Redesigning a nanobody against the RimM PRC barrel

A tryptophan on a β-strand, with aliphatic side chains nearby and charged ones at the edge, marks this site on the PRC barrel domain of ribosome maturation factor RimM from Clostridium botulinum. All structures and binding effects here are computational predictions, not experimental measurements.

Target: EADTHYVVDLVGCMVYDSDNVELGKIFDVISTPSNDVYWIKEPKQLLIPVLKDIVLDINIDNKKIVIKPVRQW

Starting nanobody: QVQLQESGGGLVQPGGSLRLSCAASGRISDNYFTSWFRQAPGKEREFVAVAHFGVGKTFYADSVQGRFTVSRDDAKNTVYLQMNSLKPEDTAVYYCAIWDFPSPDILYIYWGQGTQVTVSS

Structure prediction before any mutation:
């Protein structure tokens, strides 16, 4: 299903917000049975809770993820 | 609703140690993400550490890796940040936060009020 992705496929994807601001590549994923958090280390560290309201699109083939702008979380 | 209160901040010399506490008004579930952030004057709030005690994972910012350790005391509903080998650049207000996912589509974030850490000669 589109909502389930392997960590190895997510690491290295570039994350943008919906205003096309580049946020950085996923360095690692904190995976749990209840929810995951994406971790970006560079250029600025950011923790992204993996929620439908926050993670808007995941395109593994293009290595691109789109999230809601942080100010709107 | 969880209320958080940090304590343990203060003035310390470079090379010293402090242990911050984050006391919760209720039980801290094994399924919570427990995190620490800090904010120095004139800078954006920055990530320090995150732990998920249920699966036993912790992540630390590169600037604190090897010097800071997160732990908990379930009996006291308290999370700790042990800070060793402190440097002047660690000076900041430190905040704890709990990320509660009551369902896959819902997140509640609870923040503390912060505690000041000052590292100076």
């Amino acid at each position: 299903e589109a909502d389930t992705h392997y960590v190895v496929d997510l690491v290295g994807c570039m994350v943008y917000d919906s205003d096309n601001v580049e946020l950085g590549k996923i360095f690692d994923v904190i995976s749990t049975p209840s929810n995951d958090v994406y971790w970006i280390k560079e250029p600025k560290q950011l923790l992204i809770p993996v929620l439908k309201d926050i993670v808007l699109d995941i395109n593994i083939d293009n290595k691109k993820i789109v999230i809601k702008p942080v100010r709107q979380w | 609703q969880v209320q958080l209160q940090e304590s343990g901040g203060g003035l310390v010399q470079p090379g010293g140690s402090l242990r911050l506490s984050c006391a919760a008004s209720g039980r801290i579930s094994d399924n919570y993400f427990t995190s620490w952030f800090r904010q120095a004057p004139g800078k954006e709030r920055e990530f320090v550490a995150v732990a998920h005690f249920g699966v036993g994972k912790t992540f630390y910012a590169d600037s604190v890796q090897g010097r800071f350790t997160v732990s908990r005391d379930d009996a006291k509903n308290t999370v700790y940040l042990q800070m060793n080998s402190l440097k002047p650049e660690d000076t900041a207000v430190y905040y704890c936060a709990i990320w509660d996912f009551p369902s896959p589509d819902i997140l509640y974030i609870y923040w503390g009020q912060g505690t000041q850490v000052t590292v100076s000669s």

Numbering is sequential along each chain rather than by an antibody scheme. Every substitution is in the binder, and each trial is compared with the template, the best design so far.

1. T34S/L107V changes CDR1 T34, which has no steady target contact, and CDR3 L107, which rests on target P49 and L51. Predicted binding is stronger, and both substitutions enter the template. V107 meets target P49 and W73 in a shifted pose, where binder N31 gains a hydrogen bond to target T32 and binder F33 reaches target L47. The smaller side chains may let the nanobody settle differently, but neither can be credited alone.

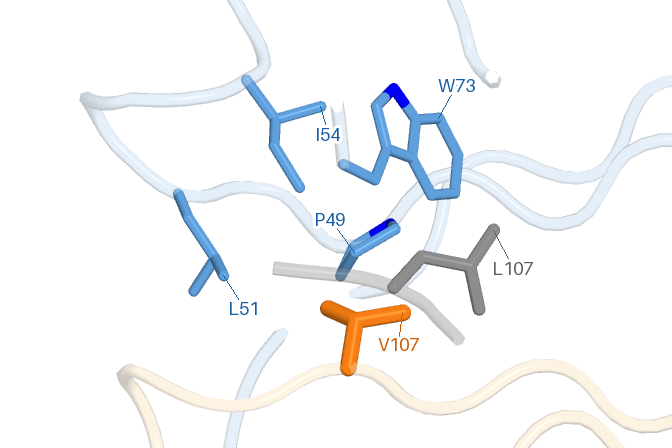
L107V near target P49, L51 and W73, with the old binder laid onto the new pose; old side chains are gray, new ones orange and target residues blue. Here and below, any dashes link polar atoms that lie close in one sampled model; the description keeps to bonds found in a majority of the models.

2. F33L replaces a CDR1 ring lying across target I30, T32, V37 and L47. Computed binding goes down. The pose shifts and leucine keeps only I30 and V37, suggesting that this patch needs the breadth of a ring as well as hydrophobicity.

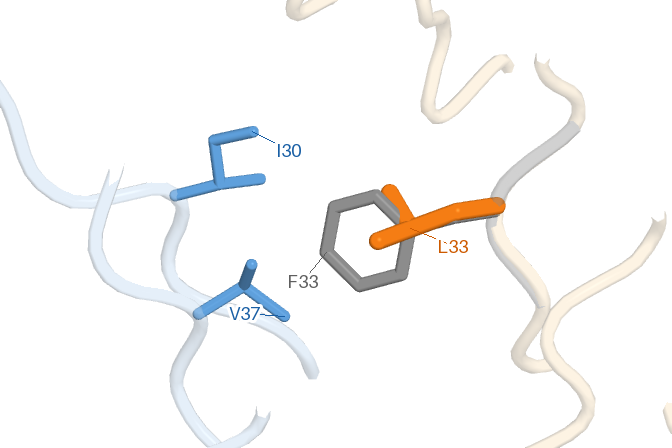
F33L with target I30 and V37, the old binder laid onto the new pose.

3. P102H alters a CDR3 proline that just grazes target S34. The modelled interaction gets much weaker, with no reliable pose. So slight a contact does not explain this, though proline's restricted backbone may hold the loop in shape.

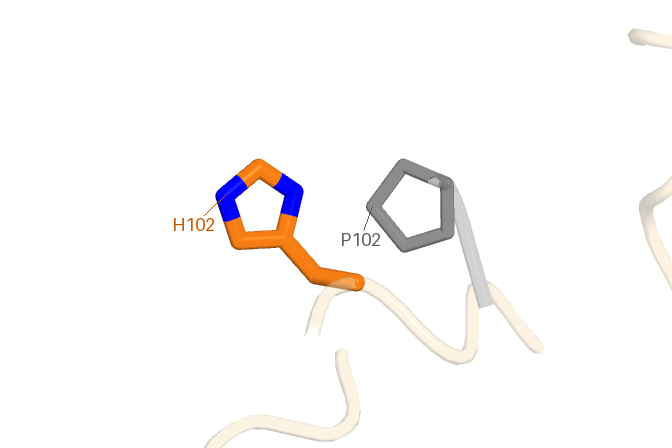
P102H, with no target residue close enough to draw.

4. N31S/P104I changes CDR1 N31, hydrogen-bonded to target T32 and S34, and CDR3 P104, which brushes target S34 and L51. The pair is computed to be strongly unfavorable, and the binder cannot be placed with confidence. Serine may be too short for the asparagine's bonds, or the loop may need its proline.

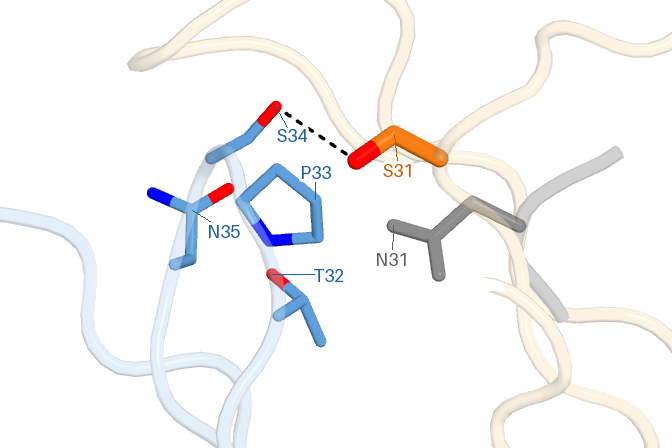
N31S beside target T32, P33, S34 and N35.

5. N31Y/F59L alters the same asparagine and CDR2 F59, which contacts target I30 and W39. Predicted binding is far weaker, and the pose is uncertain. Tyrosine may crowd the target loop, while leucine offers W39 less surface; either could be responsible.

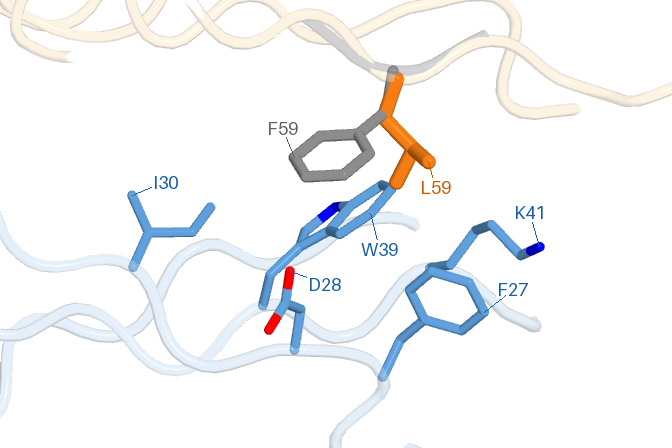
F59L near target I30, W39 and K41, the variant laid onto the earlier design's pose.

6. W99M replaces a CDR3 tryptophan set against target L46 and L47. Computed binding goes up sharply, and M99 joins the template. Methionine contacts target L47 and P49, while binder E44 and K57 gain salt bridges to target K44 and D28, respectively. A slim, flexible hydrophobic chain probably fits here better than a rigid indole.

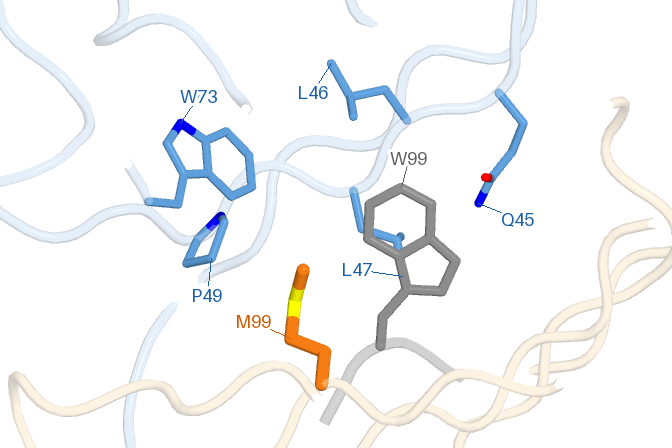
W99M among target L46, L47 and P49.

7. F33K/M99T changes the ring over target I30, T32, V37 and L47, and the methionine against target L47 and P49. This is predicted to destabilize the complex greatly, and no dependable pose emerges. A charge on a largely nonpolar patch is probably costly, and threonine may lack methionine's reach.

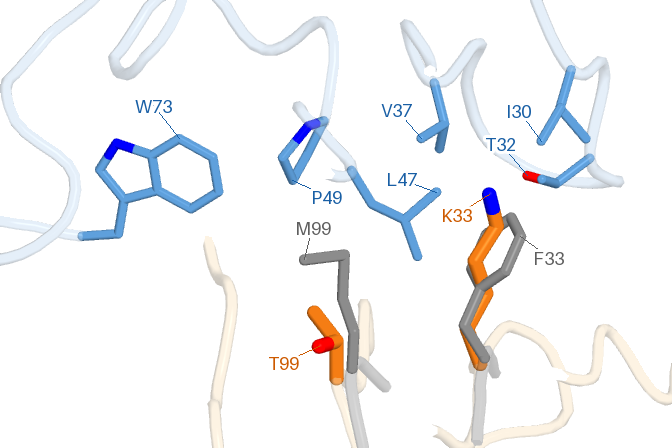
F33K/M99T near target I30, V37, L47 and P49, the variant laid onto the earlier design's pose.

8. M99P/F101L alters that methionine and CDR3 F101, which covers target N35, V37 and P49. Computed binding drops steeply, leaving the placement in doubt. Proline could distort the start of the loop, and leucine may cover less than the ring.

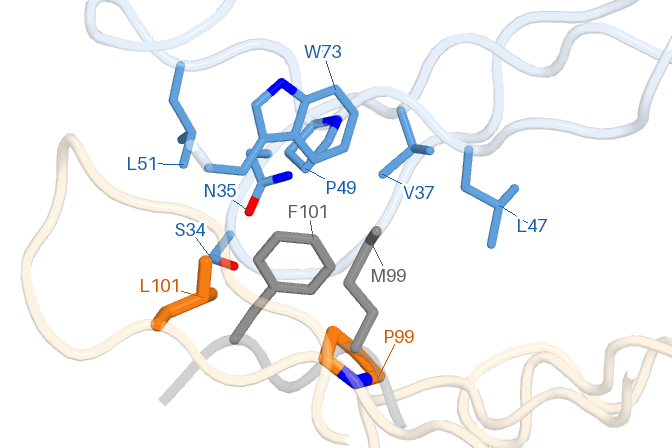
M99P/F101L near target N35, V37, L47 and P49, the variant laid onto the earlier design's pose.

9. K57W/I106V changes CDR2 K57, salt-bridged to target D28, and CDR3 I106, in marginal contact with target L51. The modelled interaction gets stronger, and both are carried forward. W57 hydrogen-bonds to D28 and lies against target I30, W39 and L47, while binder F59 reaches target F27. V106 remains marginal. The indole plausibly helps by combining a polar partner for D28 with nonpolar surface, though it is not tested alone.

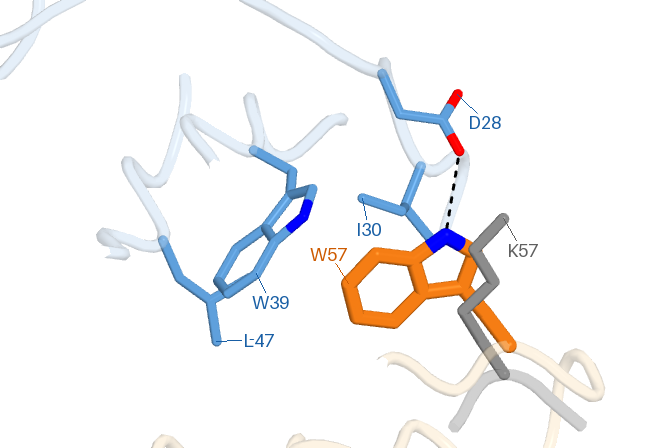
K57W with target D28, I30, W39 and L47.

10. F33Y/M99K again changes the ring over target I30 and V37 and the methionine beside target L47 and P49. Predicted binding is much weaker, without a trustworthy pose. Burying the lysine's charge is a likely cost, so the tyrosine hydroxyl cannot be judged separately.

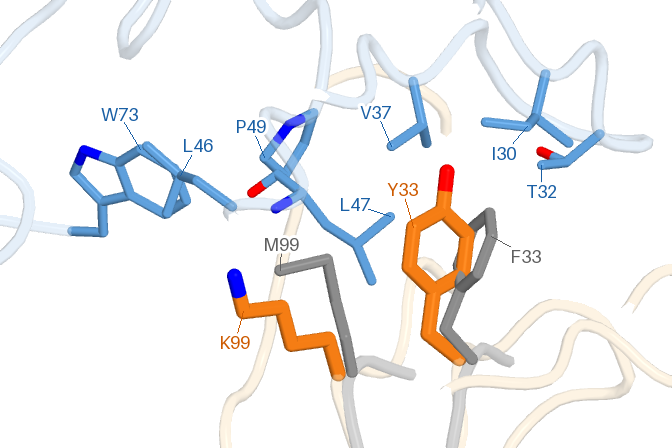
F33Y/M99K near target I30, V37, L47 and P49, the variant laid onto the earlier design's pose.

11. F33I/F101Y alters the two phenylalanines that share target V37. The combination is computed to be highly unfavorable, and its pose is unresolved. Isoleucine may cover too little, as leucine seemed to at position 33, and a hydroxyl at 101 may lack room or a partner.

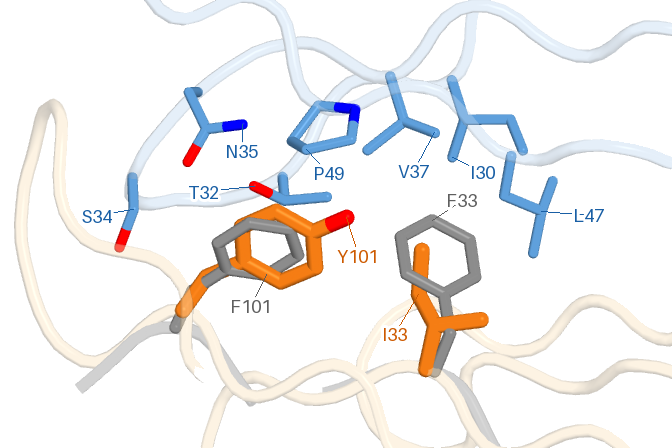
F33I/F101Y near target I30, N35, V37 and P49.

12. W57K/F101L changes the tryptophan spanning target D28, I30, W39 and L47, and the ring over target N35, V37 and P49. Computed binding goes down. K57 regains its salt bridge to D28, and L101 makes a backbone hydrogen bond to target S34, but both positions lose their packing. The polar gains apparently do not repay that loss.

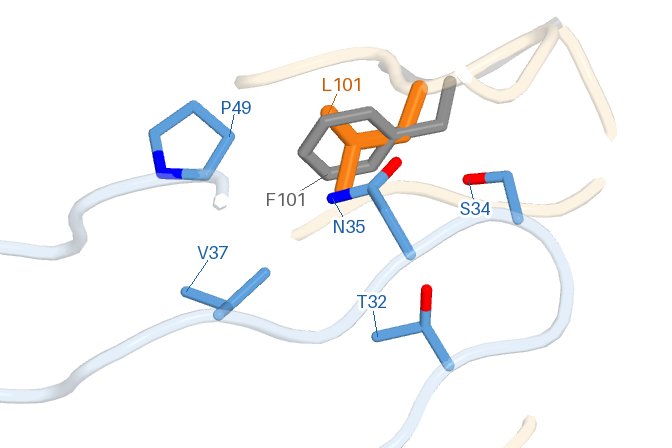
F101L near target S34, N35, V37 and P49.

13. V50S/V107T replaces CDR2 V50, against target W39, and CDR3 V107, now against target L51. The modelled interaction gets far weaker. S50 only skims target Q45 and L47, and T107 only skims target P49 and L51. Hydroxyl side chains probably make poor substitutes at these nonpolar contacts, though their effects are not separated.

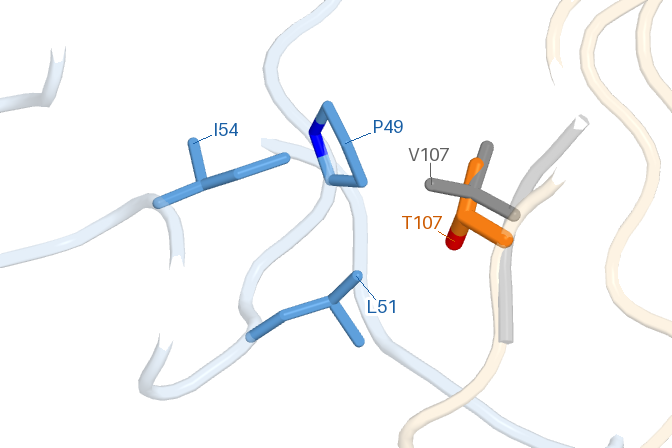
V107T near target P49, L51 and I54.

14. F33S/D105Q changes the ring over target I30, T32, V37 and L47, and CDR3 D105, which scarcely reaches target L51. Predicted binding is far weaker, and no pose is convincing. Serine would leave the patch largely uncovered, the likelier cause, although D105Q may contribute.

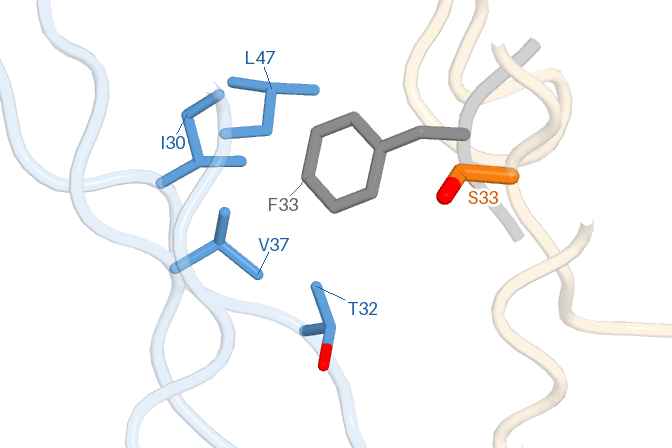
F33S with target I30, T32, V37 and L47.

15. N31A removes an amide from a residue that touches target P33 and hydrogen-bonds to target S34. It is predicted to destabilize the complex substantially. Alanine hardly meets S34, and farther off, binder F47 and V50 lose target W39 while binder W57 loses its bond to target D28. The asparagine may therefore help position the whole binder.

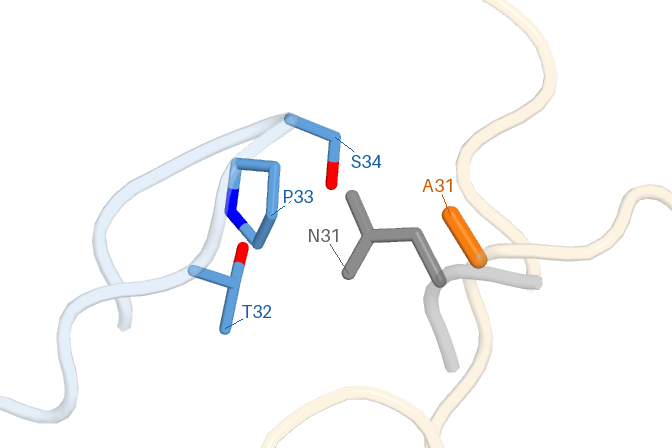
N31A beside target T32, P33 and S34.

16. F59L, on its own, replaces a ring now touching target F27, W39 and K41. Computed binding goes down markedly. Leucine retains only W39, and binder F47 and V50 again lose that tryptophan. The phenyl ring seems to support the surrounding cluster as well as its own contacts.

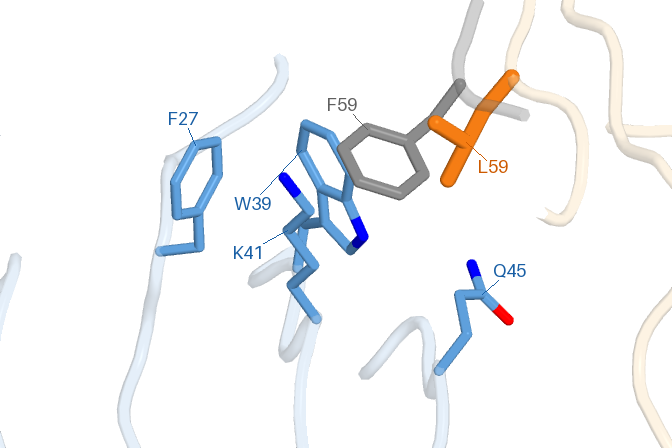
F59L with target F27, W39, K41 and Q45.

The best design is the template from trial 9, carrying T34S/K57W/W99M/I106V/L107V. Its modelled interface is confident, and its predicted binding is much stronger than that of the starting nanobody.

Final nanobody: QVQLQESGGGLVQPGGSLRLSCAASGRISDNYFSSWFRQAPGKEREFVAVAHFGVGWTFYADSVQGRFTVSRDDAKNTVYLQMNSLKPEDTAVYYCAIMDFPSPDVVYIYWGQGTQVTVSS

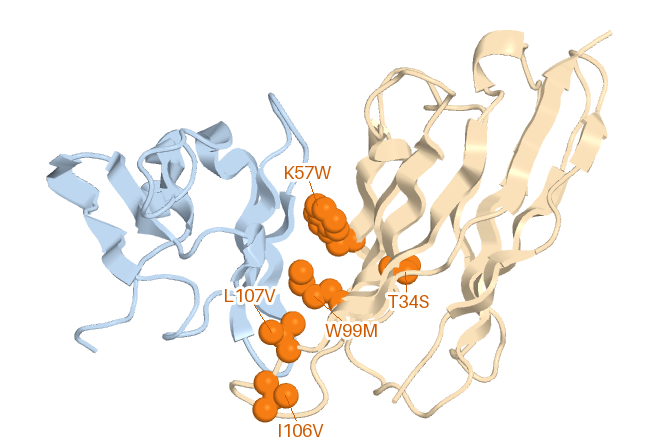
The final complex, with the target pale blue, the binder pale orange and side chains that differ from the start as orange spheres.

The predictions favor broad hydrophobic cover of the target's strands. Binder F33 spans target I30, T32, V37 and L47, while binder F47, V50, W57 and F59 surround target W39, with W57 also hydrogen-bonding to target D28. In CDR3, the preference is for flexible methionine over tryptophan at 99, against target L47 and P49, with phenylalanine at 101 and valine at 107 alongside. At the edges, binder N31 hydrogen-bonds to target S34, and binder E44 pairs with target K44.

Single substitutions argue against shrinking binder F33, F59 or N31, and against replacing P102 with histidine. With less certainty, since the substitutions came in pairs, the predictions also disfavor polar or charged side chains at binder positions 33, 50, 99 and 107.